A tryptophan on one strand of CutA, the divalent-cation tolerance protein from Vibrio, marks the site addressed by this nanobody. A tyrosine and an isoleucine lie close by, and the site continues across an acidic loop onto two helices. All structures and effects on binding described here come from modeling, and none has been checked by experiment.

Target sequence: MTETPFCMVLTTINSQEGCQAIVSRLLSAQLVACIQTLPISSHYRWEGEICTDQEILLLMKTQSRHYQAVESAIREVHSYEIPQIIQIPVMDGFQAYLHWVETVTLHPEERG

Starting nanobody: QVQLQESGGGLVQPGGSLRLSCAASGRTFSILSDSWFRQAPGKEREFVATARRSSGRTFYADSVQGRFTVSRDNAKNTVYLQMNSLKPEDTAVYYCAIVLSRNPFSSEWYWGQGTQVTVSS

A model of the two together, with the target as the first chain:
């Protein structure tokens, strides 16, 4: 077993409207099972200065094999040039929940 | 900086069509995407459609997929929303928006003042 079958995907965005577009794109395409959102303050360096943004963190749960499709879908609608999009493998979890994640997201030979 | 002016709203019967226009003036570079949102009375503003300028790709909310089409006339710096097969549920104020890069990791949104679309028999 070289990789975990489930993952989280994280992205951030600085508007409610941008968040809504991402949520709509991913759920309608059945690429993720759920998306949780959380208001955050982001602090980062850009061109020698420290920038502060109020953002929304999106936490997505899906199968690891969907990561590339999720990344591509986010890029299509995301309002940043270089958005944060990162994958976090799920080491283990409540099996009924993980089974649900598998059931509600796309399969190569099934349509969901 | 950038000013957006929407037009084309009005009263239409169910099943009818309208075309909304959004003309942009002022600074016209660094625009990443054009979007449409709508807000019905008592509801939060909701996503309708977006078009990415670099690729031309479009994306639509499920509730309007197949009925609405975004297009752009670069010569007029105007984006359009063609709305077909309108339903009473489409009644809302429609807003256009453009998204500009603030830096590679952040964006700014500019909004029009909105145009009313009313679908009723």
């Amino acid at each position: 077993m070289t990789e975990t079958p489930f993952c989280m995907v994280l992205t951030t965005i600085n508007s409610q409207e941008g968040c809504q577009a991402i949520v709509s794109r991913l759920l309608s395409a059945q690429l993720v099972a759920c998306i949780q959102t959380l208001p955050i303050s982001s602090h980062y360096r850009w061109e020698g200065e420290i920038c502060t943004d109020q953002e929304i963190l999106l936490l997505m749960k899906t199968q690891s094999r969907h990561y590339q499709a999720v990344e591509s879908a986010i890029r299509e609608v995301h309002s940043y040039e270089i958005p944060q999009i990162i994958q976090i493998p799920v080491m283990d979890g409540f099996q009924a929940y993980l089974h649900w994640v598998e059931t509600v997201t796309l399969h190569p030979e099934e349509r969901g | 900086q950038v000013q957006l002016q929407e037009s084309g709203g009005g009263l239409v019967q169910p099943g009818g069509s309208l075309r909304l226009s959004c003309a942009a003036s002022g600074r016209t570079f660094s625009i990443l995407s054009d979007s449409w949102f709508r807000q019905a009375p008592g509801k939060e503003r909701e996503f309708v459609a977006t078009a990415r300028r670099s690729s031309g790709r479009t994306f639509y909310a499920d509730s309007v997929q197949g009925r609405f089409t975004v297009s752009r006339d670069n010569a007029k710096n105007t984006v359009y929303l063609q709305m077909n097969s309108l339903k009473p549920e489409d009644t809302a104020v429609y807003y256009c928006a453009i998204v500009l890069s603030r830096n590679p990791f952040s964006s700014e949104w500019y909004w029009g003042q909105g145009t009313q679309v009313t679908v009723s028999s």

Numbering runs sequentially along each chain, without an antibody scheme, and all mutations are in the nanobody. At the start, CDR3 reaches the tryptophan, target W46, and the loop around target S79 and E81. CDR2 meets the helix ending at target V77, while framework residues lie along the helix bearing target E17 and Q20. The starting design is the first running best.

## Variant 1: L32R/F105S

With L32R/F105S, predicted affinity is much lower, and the model cannot place the nanobody reliably. In the starting design, L32 in CDR1 rests against target E81, and F105 in CDR3 lies against target Y44, W46 and I82. Arginine might complement the glutamate, but serine cannot cover that hydrophobic patch. The missing ring is a plausible cause, although the two mutations are not separated.

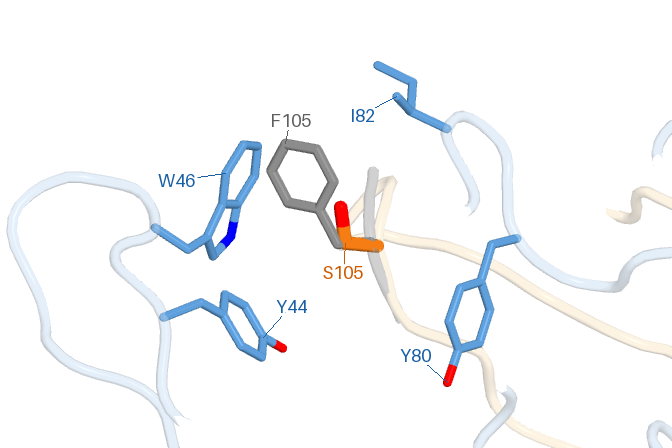
F105S beside target Y44, W46, Y80 and I82, with the old side chain gray, the new one orange and target residues blue. Only one of the repeated predictions is pictured each time, with dashes for its possible hydrogen bonds; the text follows the consensus of the predictions, so the two can differ.

## Variant 2: L32M/S55T

The calculation favors L32M/S55T, which becomes the running best. The flexible methionine keeps leucine's contact with target E81, and position 55 in CDR2 has no lasting target contact before or after. In the framework, F47 gains packing against target S24, while R45 loses its salt bridge to target E17. These mixed changes do not clearly explain the gain.

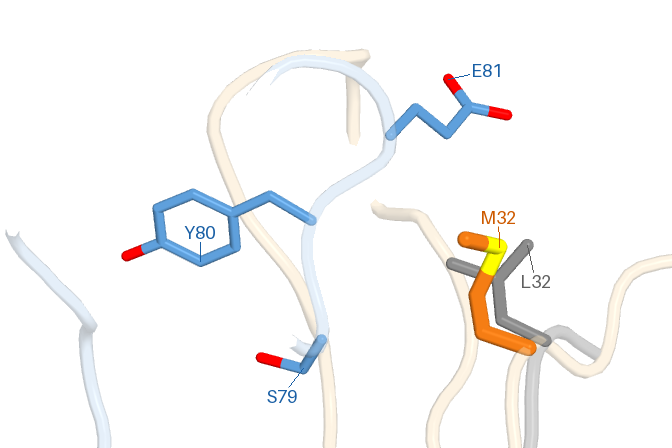
L32M near target S79, Y80 and E81.

## Variant 3: F59D/V99Y

F59D/V99Y is strongly disfavored by the calculation, leaving no dependable pose. F59 in CDR2 normally lies across target R25 and V77, and V99 in CDR3 sits against target S79. Aspartate could pair with the arginine but offers the valine little nonpolar surface, while tyrosine may be too large for the space at 99.

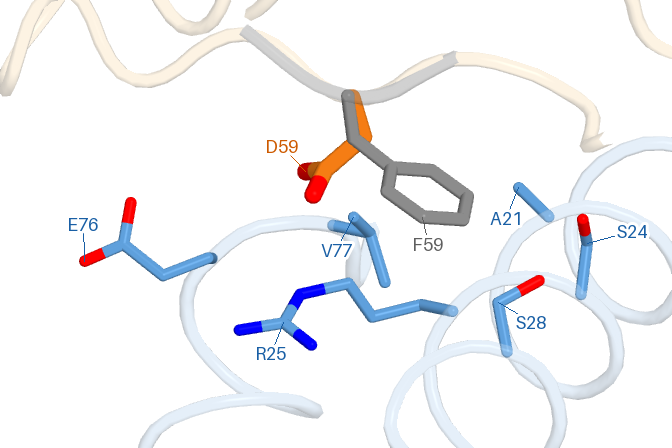
F59D, with the variant laid onto the earlier pose, among target A21, S24, R25, S28, E76 and V77.

## Variant 4: V99L/S101R

Predicted affinity falls sharply for V99L/S101R, and the binding mode becomes uncertain. Both mutations enlarge CDR3 residues that meet the target loop: V99 touches S79, and S101 hydrogen-bonds to E81. Arginine has a suitable charge for that glutamate, so crowding is one possible explanation.

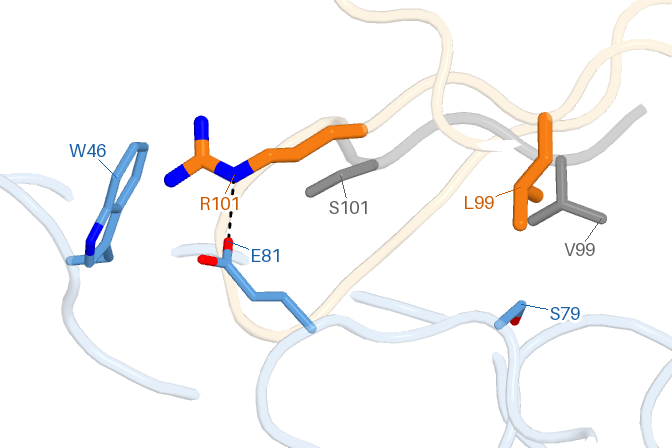
V99L and S101R near target W46, S79 and E81.

## Variant 5: T55E/F105I

T55E/F105I gives a much lower predicted affinity and no trustworthy pose. T55 has no persistent target contact to lose, which points tentatively to position 105. Isoleucine is hydrophobic, but its branched shape may be a poor substitute for a flat ring against target Y44, W46 and I82. The new charge at 55 could also contribute.

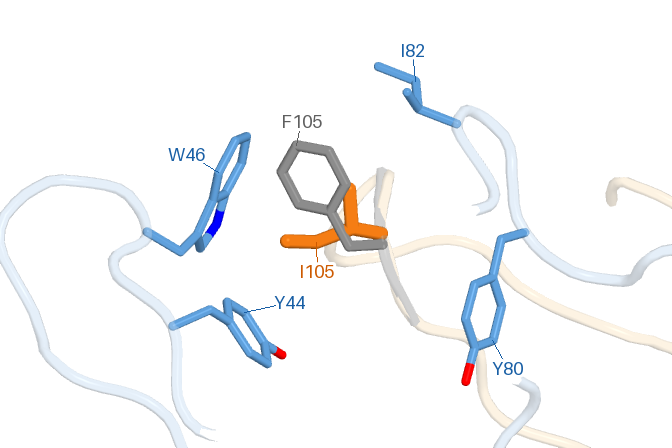
F105I beside target Y44, W46, Y80 and I82.

## Variant 6: P104F/F105G

The calculation strongly disfavors P104F/F105G and does not settle on a complex. In the running best, P104 nestles against target W46 and I82, and its backbone hydrogen-bonds with the backbones of target E81 and I82. Moving the ring one position earlier removes both the proline's rigidity and the side chain at 105, probably disrupting the shape of the loop.

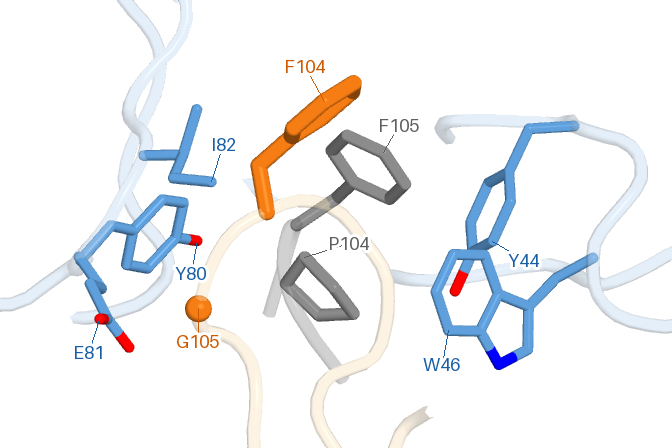
P104F and F105G near target Y44, W46, Y80, E81 and I82.

## Variant 7: N103G/F105G

For N103G/F105G, predicted affinity is again far lower, with no reliable placement. N103 ordinarily hydrogen-bonds to target Y44 and leans on W46, the same aromatic pair that F105 covers. Two glycines remove both side chains and likely loosen the CDR3 tip.

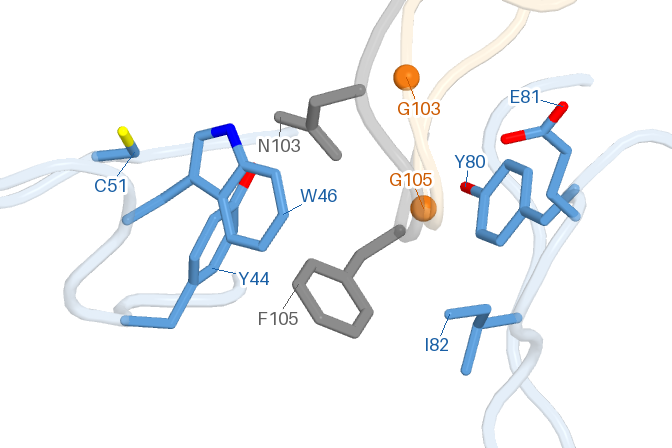
N103G and F105G near target Y44, W46, C51, Y80, E81 and I82.

## Variant 8: S107T/W109K

S107T/W109K is heavily disfavored in the calculation, and its pose is unresolved. In CDR3, S107 hydrogen-bonds to target N14 and S79 and fits against Y80, where threonine's extra methyl may lack room. W109 hydrogen-bonds to target S15 and covers E17 and G18. Lysine might attract the glutamate, but it lacks the indole's broad face.

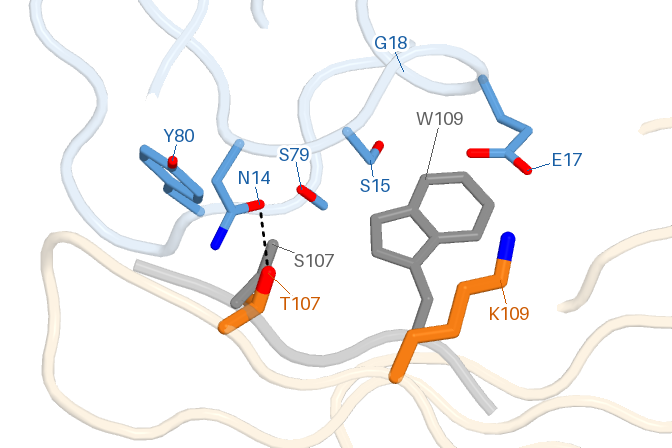
S107T and W109K near target N14, S15, E17, G18, S79 and Y80.

## Variant 9: P104F/S106D

A large drop in predicted affinity follows P104F/S106D, again without a credible pose. F105 stays this time, but the proline beside it is lost. S106 in CDR3 hydrogen-bonds to target N14 and D53, so an aspartate there would face another carboxylate. Either a reshaped backbone or charge repulsion could account for the result.

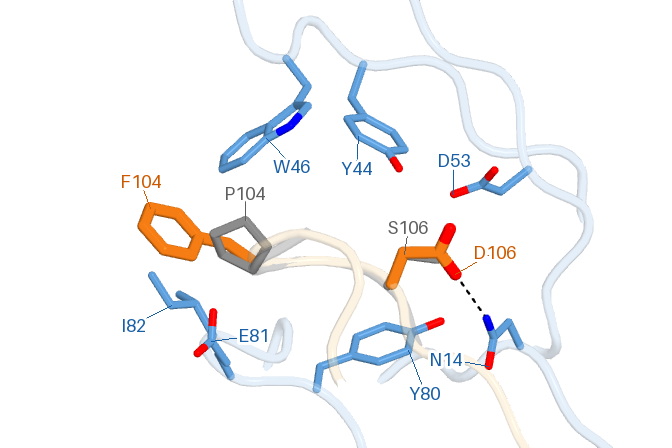
P104F and S106D near target N14, Y44, W46, D53, Y80, E81 and I82.

## Variant 10: M32Y/F105R

Predicted affinity is lower with M32Y/F105R, though the complex remains defined. Y32 keeps the packing against target E81 and adds a hydrogen bond. R105 still lies along target Y44 and I82 but misses W46, suggesting that its long side chain partly replaces the ring. P104 gains contact with target E81, but S101 loses its hold on that residue, and S106 no longer bonds to target D53.

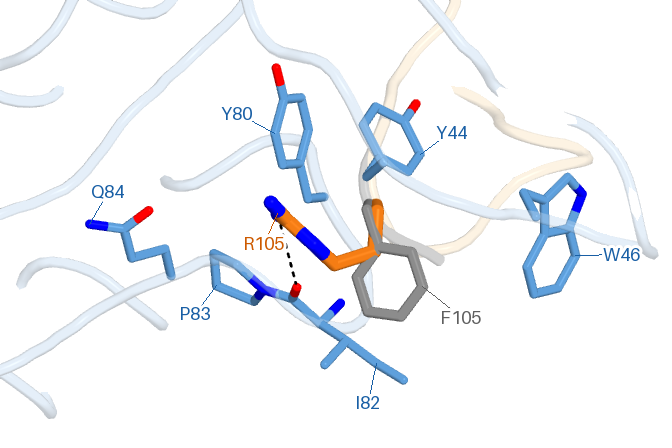
F105R near target Y44, W46, Y80, I82, P83 and Q84.

## Variant 11: S30N/M32I

S30N/M32I raises predicted affinity and takes over as the running best. Position 30 in CDR1 makes no regular target contact as either residue. I32 packs against target S79, whereas methionine touched E81, and the salt bridge from R45 to target E17 returns. The compact isoleucine may seat better against the loop, though its contribution is not isolated.

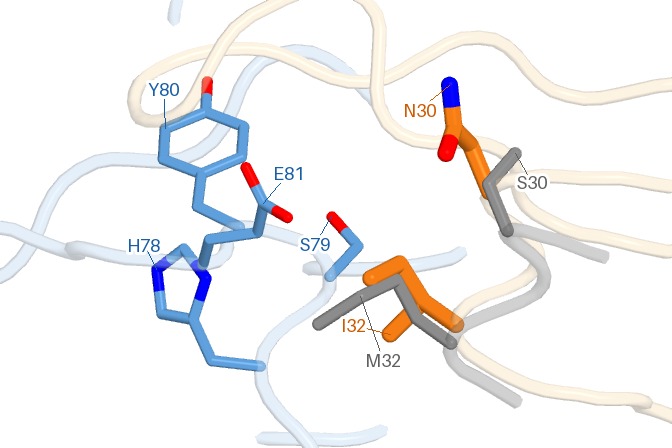
S30N and M32I near target H78, S79, Y80 and E81.

## Variant 12: S33A/T55S

The calculation disfavors S33A/T55S. Neither position, in CDR1 and CDR2 respectively, holds a contact with the target before or after. F47 loses the packing against target S24 that appeared when T55 first came in. That hints at an indirect role for the threonine, but a second mutation is involved both times.

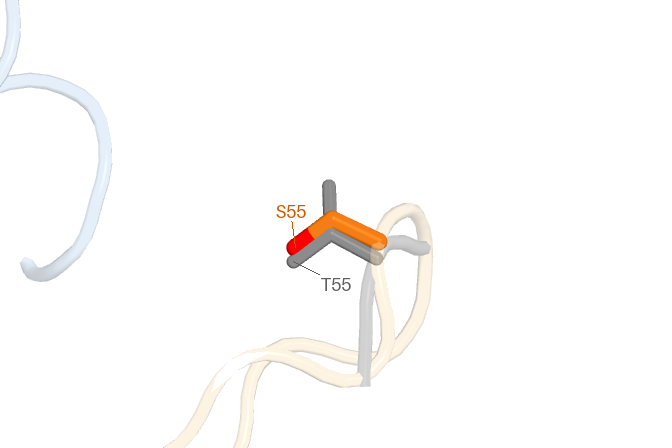
T55S, with no target residue close enough to be drawn.

## Variant 13: F59W/S101E

With F59W/S101E, predicted affinity is much lower. W59 still covers target R25 and V77, giving up only phenylalanine's contact with E76. E101 replaces a hydrogen bond to target E81 with a negative charge close to that carboxylate. Repulsion looks the likelier cause, although the larger ring may share the cost.

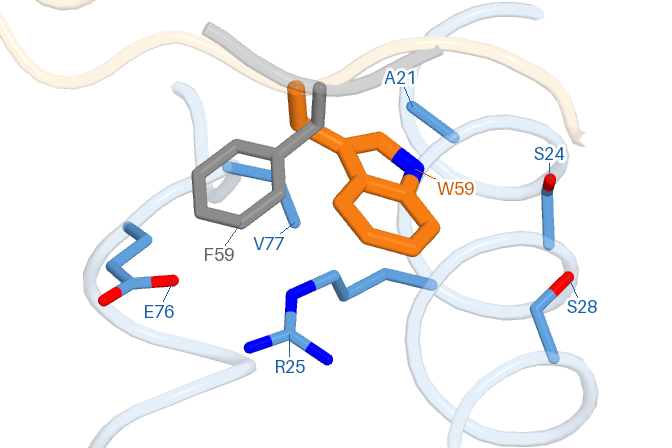
F59W among target A21, S24, R25, S28, E76 and V77.

## Variant 14: F105V/S107R

F105V/S107R is strongly disfavored by the calculation, with no convincing pose. Valine offers much less surface than phenylalanine to target Y44, W46 and I82. Arginine puts a long, charged side chain where S107 fits among target N14, S79 and Y80, and probably cannot reproduce those short hydrogen bonds.

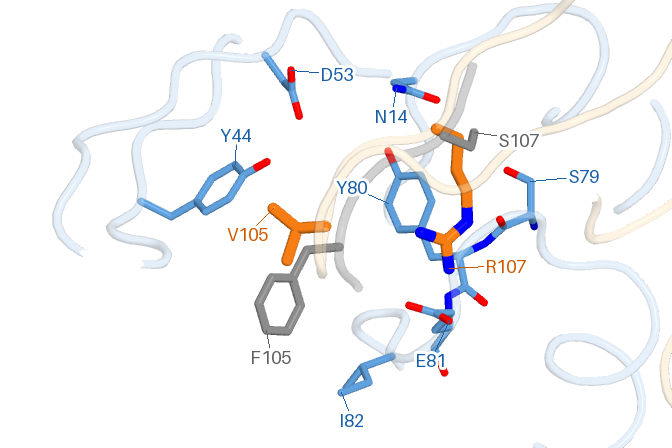
F105V and S107R, with the variant laid onto the earlier pose, near target N14, Y44, D53, S79, Y80, E81 and I82.

## Variant 15: T58A/L100Q

Predicted affinity is higher for T58A/L100Q, making it the running best. Position 58 in CDR2 and position 100 in CDR3 have no sustained target contact in either form. Elsewhere, N30 gains a hydrogen bond to target E81, P104 packs against that same residue, and T50 meets target V77. R57 loses packing against target E76, and R102 loses its salt bridge to target D53. Any benefit seems indirect, perhaps through a resettling of the loops.

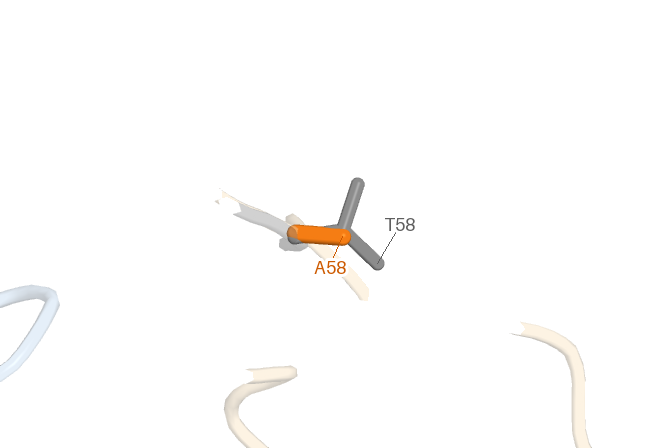
T58A, with no target residue close enough to be drawn.

## Variant 16: F105S/W109D

F105S/W109D lowers predicted affinity steeply. S105 finds a hydrogen bond to the backbone of target I82 but gives up the ring's packing against Y44, W46 and I82. D109 loses tryptophan's contacts with target S15, E17, G18 and S79 and brings a like charge near E17. One new hydrogen bond appears to be little compensation for two aromatic surfaces.

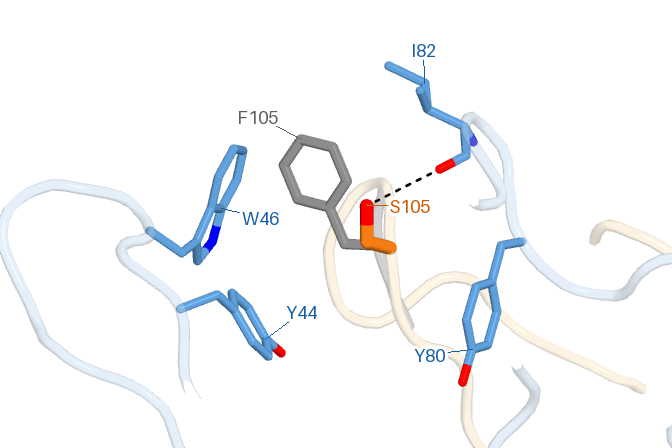
F105S beside target Y44, W46, Y80 and I82.

## What the target asks of a binder

The overall best is variant 15, which carries S30N/L32I/S55T/T58A/L100Q relative to the start. Its predicted affinity is much higher than the starting design's, and its interface is modeled with confidence.

Final sequence: QVQLQESGGGLVQPGGSLRLSCAASGRTFNIISDSWFRQAPGKEREFVATARRSTGRAFYADSVQGRFTVSRDNAKNTVYLQMNSLKPEDTAVYYCAIVQSRNPFSSEWYWGQGTQVTVSS

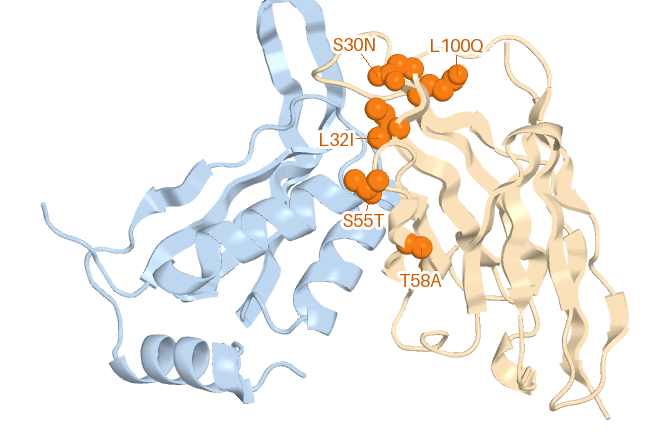
The whole final complex, with the target pale blue, the nanobody pale orange and side chains that differ from the start as orange spheres.

The predictions favor keeping the CDR3 contacts and adjusting their surroundings, though mutations always come in pairs here, so individual preferences are inferred. Target Y44, W46 and I82 appear to want polar N103, rigid P104 and aromatic F105, and every variant that replaces F105 is disfavored. Small residues suit the neighboring loops: valine at 99 and hydrogen-bonding serines at 101, 106 and 107. W109 supplies a broad face over target S15, E17 and G18.

On the helices, the favored design keeps F59 across target R25 and V77, R52 bonded to the target backbone, and R57 and R45 paired with target E76 and E17. Framework F37, F47 and W111 add packing. The predicted gains come at the margins, with a medium-sized nonpolar residue at 32 and changes at 30, 55, 58 and 100.

The calculations argue against acidic residues at 101, 106 and 109, which face target E81, D53 and E17. They also discourage extra bulk at 99, 101 and 107, and give no support to trading a close-fitting side chain for a complementary charge.